The target is a GTPase from an Acidobacteriota bacterium, possibly just one domain of it: MFNQLLESITNKVEGTLGAIVMGMDGISIEKRLPAGDTNIEAMAAEYTSLLKASSTAAQEIGQGPLEELIVSTDSSLITIRMITPEYFLLLLLNKDGNLGRARFELKKAKHVLARELVI

The starting binder is a 126-residue nanobody: QVQLQESGGGLVQAGGSLRLSCAASGSVDSGNTMGWYRQAPGKEREFVAGITGDGSTGYADSVKGRFTISRDNAKNTVYLQMNSLKPEDTAVYYCAVSLLSAPVSYFRRRRVRLYWGQGTQVTVSS

The predicted pose of the binder on its target:
Amino acid sequence: MFNQLLESITNKVEGTLGAIVMGMDGISIEKRLPAGDTNIEAMAAEYTSLLKASSTAAQEIGQGPLEELIVSTDSSLITIRMITPEYFLLLLLNKDGNLGRARFELKKAKHVLARELVI
Amino acid sequence: QVQLQESGGGLVQAGGSLRLSCAASGSVDSGNTMGWYRQAPGKEREFVAGITGDGSTGYADSVKGRFTISRDNAKNTVYLQMNSLKPEDTAVYYCAVSLLSAPVSYFRRRRVRLYWGQGTQVTVSS
Repeated sequence: MFNQLLESITNKVEGTLGAIVMGMDGISIEKRLPAGDTNIEAMAAEYTSLLKASSTAAQEIGQGPLEELIVSTDSSLITIRMITPEYFLLLLLNKDGNLGRARFELKKAKHVLARELVI
Repeated sequence: QVQLQESGGGLVQAGGSLRLSCAASGSVDSGNTMGWYRQAPGKEREFVAGITGDGSTGYADSVKGRFTISRDNAKNTVYLQMNSLKPEDTAVYYCAVSLLSAPVSYFRRRRVRLYWGQGTQVTVSS
């Protein structure tokens, strides 16, 4: 069922290259690659360290749990939304991608996915 | 909605065999990880076996080599072949499913939400 959720996100968000739900342990739960063979699992796993560091920094300054992380390079946009402290949803976009729609759709999807994941 | 219907339980003598079936319907599809837990009287429900949609399997140590999990995706049905049964295998056996395609390790550790059948009794007499 939740592959259909990722499919819906990738269809609604212009410029999407892929979507993945991953645990902070680097294990993929669900993924969708509508138009390519990008190794989204390996890419997403690299961001677990950054998510851990960002979460620690936020806690150190008393700002509460990390909610999202956005990475922009000269070739792509990556938007990550924490589903729970142990799981995240990552969307890979090309530079023409609609980041605003991406952030909106990921926030919606977080609530649906959180029901199926246990801390 | 998730619907799971177990069958195939019963009374068997030690050393015997049984085959459990779990037919899934509703929100469950062939990509969902399914498996079996069991609960003996006065004990906690414990993992027995799991299988992913693509056929990857995992087993509890206590049943390795004796039990085999399989699935028929056309029937949306999971099977547990139980051989060399022992009195210690006596329990209510529950079919379970995750609505994600998570690895068996997640299913086993309950890192994903599980939906349960009503259970089928297996009794192994000596």

The site spans the target's N-terminus (M1, F2), a stretch of loop and strand from D25 to E30, the strand residue Y87, and the helical E116 and L117 near the C-terminus. The nanobody, numbered sequentially along its chain, reaches it mostly through CDR3. All structures and outcomes here are computer predictions, and none has been checked by experiment. Each step mutates the current lead, the best design so far, and is compared with it.

Problem: What does S27N, in the binder's CDR1, do to the starting design?

Solution: The ranking hardly moves, so the starting design stays. S27 only grazes target M1, and the larger asparagine rests against it, but this peripheral contact seems to count for little.

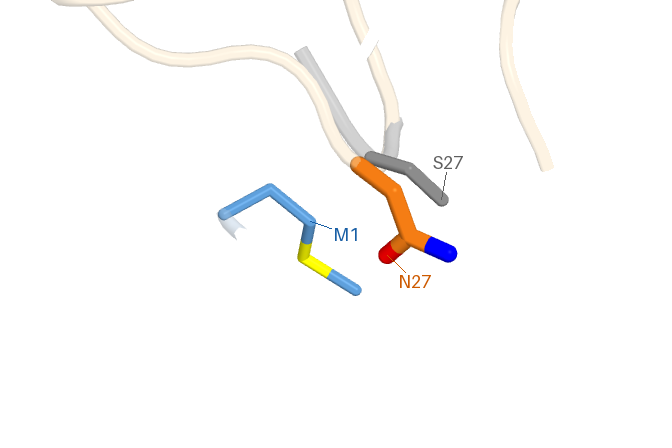
S27N beside target M1, with the old side chain in gray, the new one in orange and target residues in blue. In every panel, a dashed line is a polar contact in that particular model; only those that persist from model to model count as bonds in the text.

Problem: How does L100S, in CDR3, fare?

Solution: It ranks far better and becomes the current lead. L100 lies against target F2, I29, E116 and L117, whereas serine touches only F2. Binder L99 also loses its packing with target E116, and binder R111 a hydrogen bond to target Y87. In exchange, binder S101 and A102 gain backbone-to-backbone hydrogen bonds with target I29, and binder R113 forms a salt bridge with E116. The smaller residue probably lets the loop settle against the target's strand.

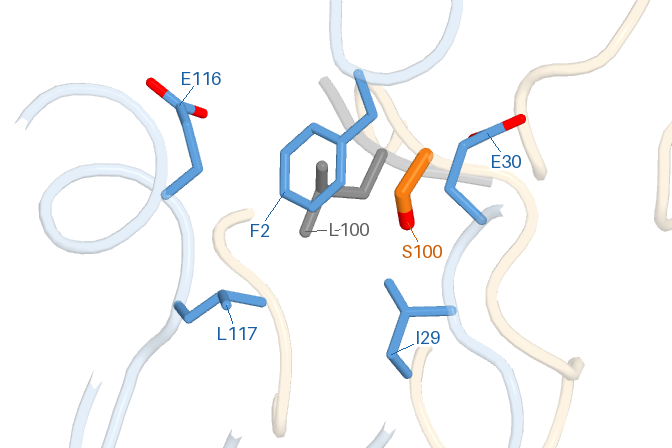
L100S with target F2, I29, E30, E116 and L117.

Problem: What happens with the CDR3 pair L99F/R111I?

Solution: The design ranks far worse, and the model cannot place it reliably. In the lead, L99 touches target M1 and hydrogen-bonds to the F2 backbone, while R111 forms salt bridges with target D25 and E86. Isoleucine cannot pair with those acids, though the bulkier F99 may share the blame.

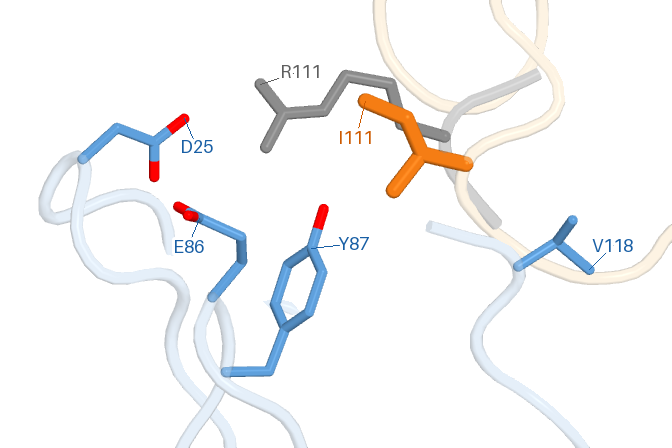
R111I with target D25, E86, Y87 and V118.

Problem: And if position 99 alone turns polar, with L99N?

Solution: This ranks worse. Asparagine keeps leucine's contacts and adds hydrogen bonds to the target's M1 backbone and to E116, and binder R111 regains its bond to Y87. However, binder R113 loses its salt bridge with E116. The new polar contacts may not repay the cost of shedding water.

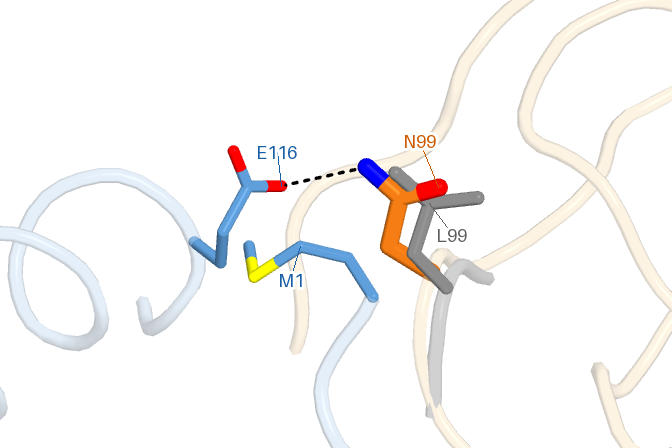
L99N with target M1 and E116.

Problem: Where does D29T/S101F, spanning CDR1 and CDR3, land?

Solution: It lands far below the current lead, with no dependable binding arrangement. Binder D29 only brushes target N3, but S101 hydrogen-bonds to the I29 backbone and to E30. Phenylalanine removes the hydroxyl and adds a large ring, making it the likelier culprit, although the pair does not prove this.

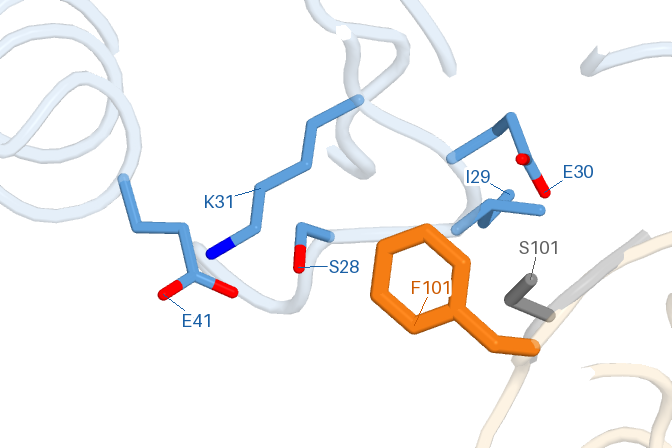
S101F with target S28, I29, E30, K31 and E41.

Problem: What about S101G/P103Y, both in CDR3?

Solution: Far worse is the result, and the prediction settles on no clear complex. Glycine gives up the serine side chain that bonds to target E30, while tyrosine replaces a proline resting on target I27. Both mutations could also loosen the loop, and their effects cannot be separated.

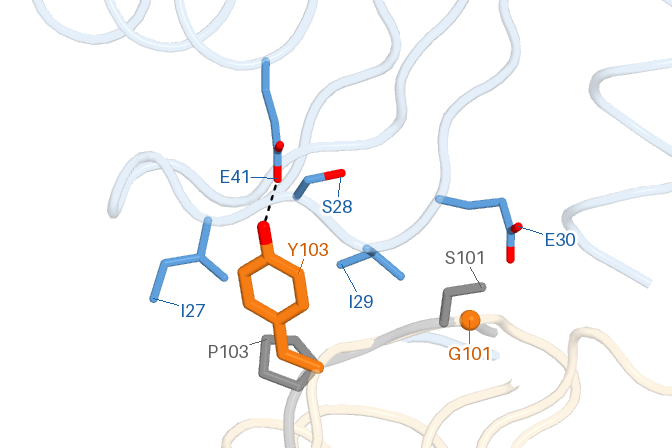
S101G/P103Y with target I27, S28, I29, E30 and E41.

Problem: How does CDR3 respond to S100Y/Y106I?

Solution: The pair ranks far worse, leaving the binder's position uncertain. S100, beside target F2, becomes bulky again. Position 106 loses an aromatic ring that lies against target I27, I29 and Y87, along with a hydrogen bond to D25. Either change could be responsible.

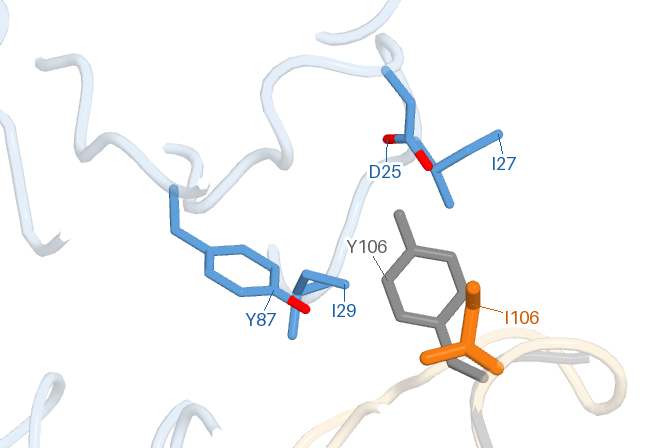
Y106I, overlaid on the earlier design's pose, with target D25, I27, I29 and Y87.

Problem: What is the effect of Y106F by itself?

Solution: It too ranks far worse, and no trustworthy pose emerges. Phenylalanine retains the ring and lacks only the hydroxyl. That points to tyrosine's hydrogen bond with target D25 as an anchor, which hydrophobic contact with I27, I29 and Y87 apparently cannot replace.

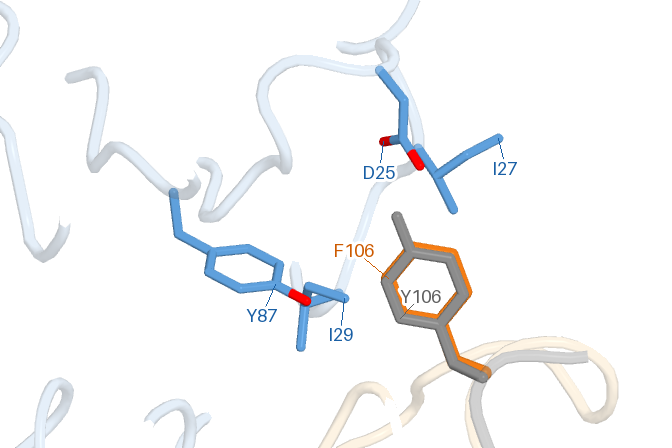
Y106F with target D25, I27, I29 and Y87.

Problem: What comes of V112I/Y115H, toward the end of CDR3?

Solution: This design ranks better and takes over as the current lead, with L100S retained. V112 only skims target I29, E116, L117 and V118, while the longer isoleucine nestles against F2 and L117. Histidine keeps tyrosine's hydrogen bond to target E116. A snugger hydrophobic fit is a plausible explanation, but neither mutation is tested alone.

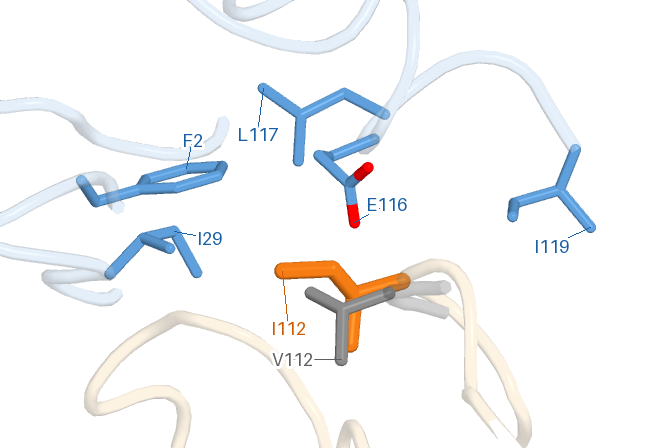
V112I with target F2, I29, E116, L117 and I119.

Problem: How does a charge in CDR3, from S101E, play out?

Solution: The ranking is far worse. Glutamate preserves the backbone bonds to target I29 and E30 and even hydrogen-bonds to the K31 backbone. Yet it trades serine's side-chain bond to E30 for a negative charge beside that acid, and binder I112 loses touch with target F2. Repulsion and added bulk are the likely causes.

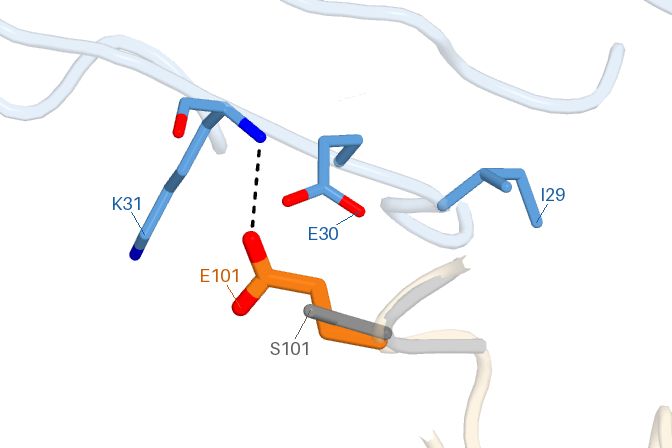
S101E with target I29, E30 and K31.

Problem: What does L99R do at the start of CDR3?

Solution: It ranks worse. Arginine maintains the contacts with target M1 and F2 and adds packing and a salt bridge with E116. The contacts alone do not explain the drop, but as with asparagine, a polar side chain here does less well than leucine.

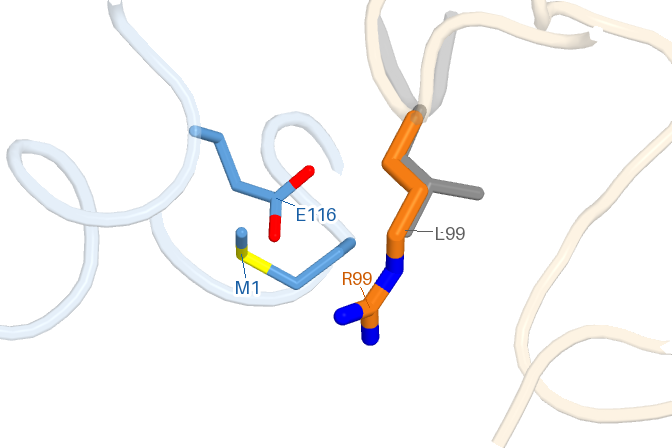
L99R with target M1 and E116.

Problem: How does an aromatic ring from R113Y fare in CDR3?

Solution: It ranks far worse, and the model loses confidence in where the binder sits. In the current lead, R113 lies along target E116 and pairs with its backbone. Tyrosine could in principle make the same backbone bond, so its rigid ring or missing positive charge is the suspected problem.

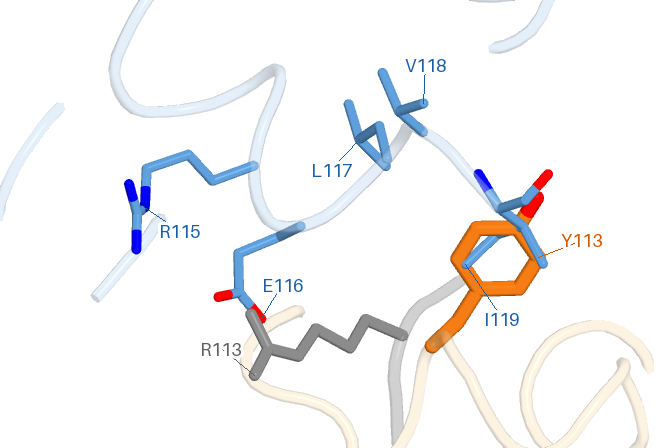
R113Y, overlaid on the earlier design's pose, with target R115, E116, L117, V118 and I119.

Problem: What if the two arginines change together, as R111N/R113Y?

Solution: Again the design ranks far worse, with no reliable placement. The short, neutral asparagine cannot reproduce R111's salt bridge with target D25. Since R113Y alone already does comparable harm, this step says little about position 111.

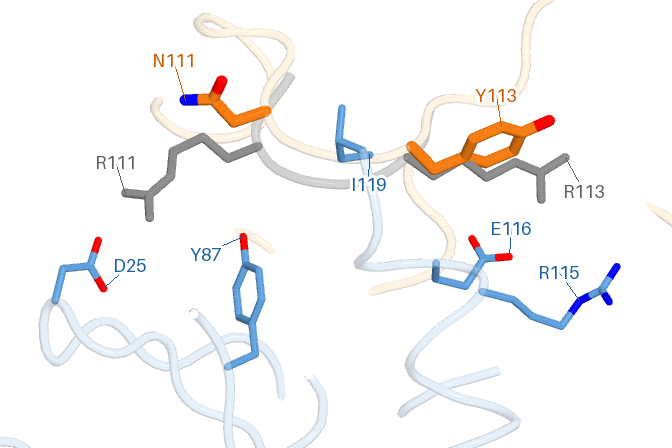
R111N/R113Y, overlaid on the earlier design's pose, with target D25, Y87, R115, E116 and I119.

Problem: Where does R113N/H115R rank?

Solution: It ranks far worse. N113 keeps the contacts with target E116 and adds a hydrogen bond to the backbone of target R115. The binder's new arginine at 115 makes a salt bridge with E116 in place of histidine's hydrogen bond. Binder S101 and R111 gain hydrogen bonds too, but I112 comes away from target F2. That loss, also seen with S101E, may outweigh the polar gains.

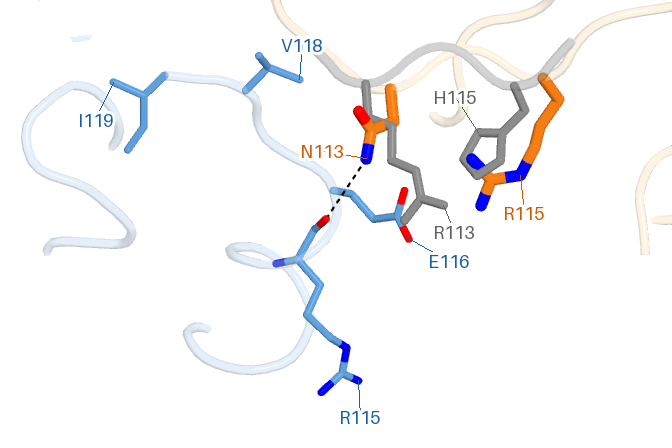
Binder mutations R113N/H115R with target R115, E116, V118 and I119.

Problem: What follows from L99F/Y106A in CDR3?

Solution: A far worse ranking follows. F99 makes the same contacts with target M1 and F2 as leucine, but A106 has no lasting contact with the target. Losing tyrosine's ring and its bond to D25 is probably the main cause, in line with Y106F, though F99 may contribute.

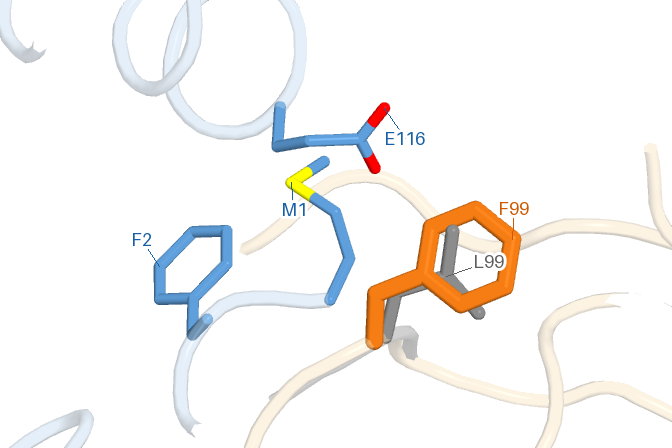
L99F with target M1, F2 and E116.

Problem: How does R113N do on its own?

Solution: It ranks worse, although the drop is smaller than with R113N/H115R, suggesting that H115R adds harm in that pair. Asparagine keeps both the backbone bond and the packing with target E116, so the contacts offer no clear explanation. Arginine's length or charge may suit this acidic neighbor better.

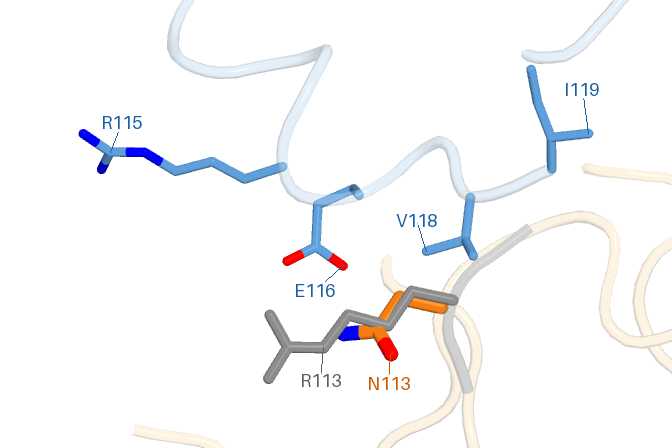
R113N with target R115, E116, V118 and I119.

Problem: What is the outcome of T33A/R111K, in CDR1 and CDR3?

Solution: The pair ranks worse. Neither residue at binder position 33 makes stable contact with the target. K111 keeps the backbone hydrogen bond to target Y87 but loses the salt bridge with D25, despite its positive charge. Arginine's longer reach and broad guanidinium group probably matter, though T33A could act indirectly.

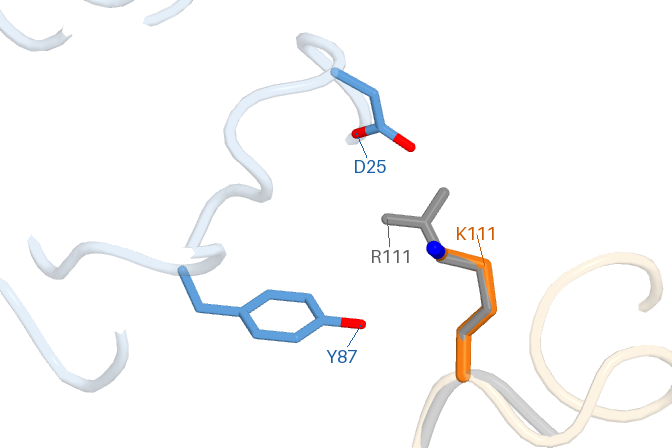
R111K with target D25 and Y87.

Problem: What about swapping leucine for its isomer, with L99I?

Solution: This ranks far worse. Isoleucine still touches target M1 and now meets E116, but the backbone hydrogen bond with F2 disappears. Branching close to the main chain may disturb the geometry that bond needs.

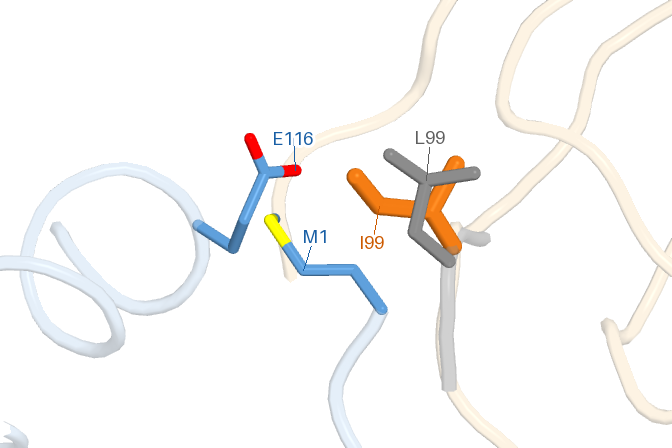
L99I with target M1 and E116.

The best design overall carries L100S/V112I/Y115H and ranks far better than the start, with a moderately confident predicted interface: QVQLQESGGGLVQAGGSLRLSCAASGSVDSGNTMGWYRQAPGKEREFVAGITGDGSTGYADSVKGRFTISRDNAKNTVYLQMNSLKPEDTAVYYCAVSLSSAPVSYFRRRRIRLHWGQGTQVTVSS

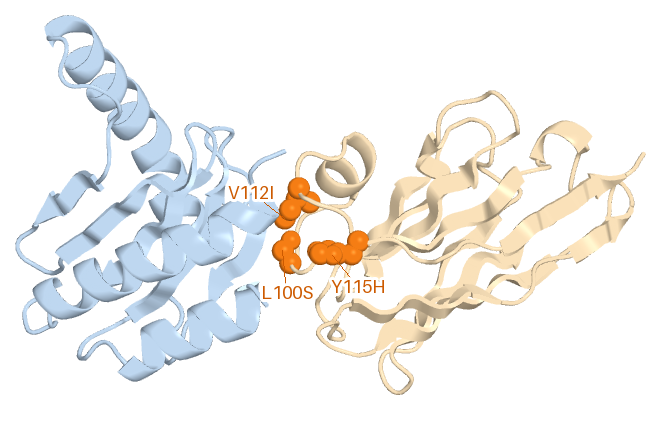
The final complex, with the target in pale blue, the binder in pale orange and the side chains that differ from the start as orange spheres.

For this target, the predictions favor a CDR3 that makes backbone hydrogen bonds at several points: binder L99 with target F2, S101 and A102 with I29, and R113 with E116. Around those bonds, they prefer leucine at 99, a small serine at 100, a serine at 101 that can bond to target E30, and arginine at 113.

Target D25 appears to want both the hydroxyl of binder Y106 and the guanidinium of R111, while the Y106 ring and P103 cover target I27. The best design also sets a hydrophobic I112 against target F2 and L117 and a hydrogen-bonding H115 beside E116, a choice supported only as a pair.

The predictions disfavor bulk at 100, an acid at 101, polar or beta-branched residues at 99, losing the hydroxyl at 106, and tyrosine or asparagine at 113. Extra hydrogen bonds and salt bridges, particularly to target E116, are no guarantee of better predicted binding, and a close fit of the loop seems to matter more.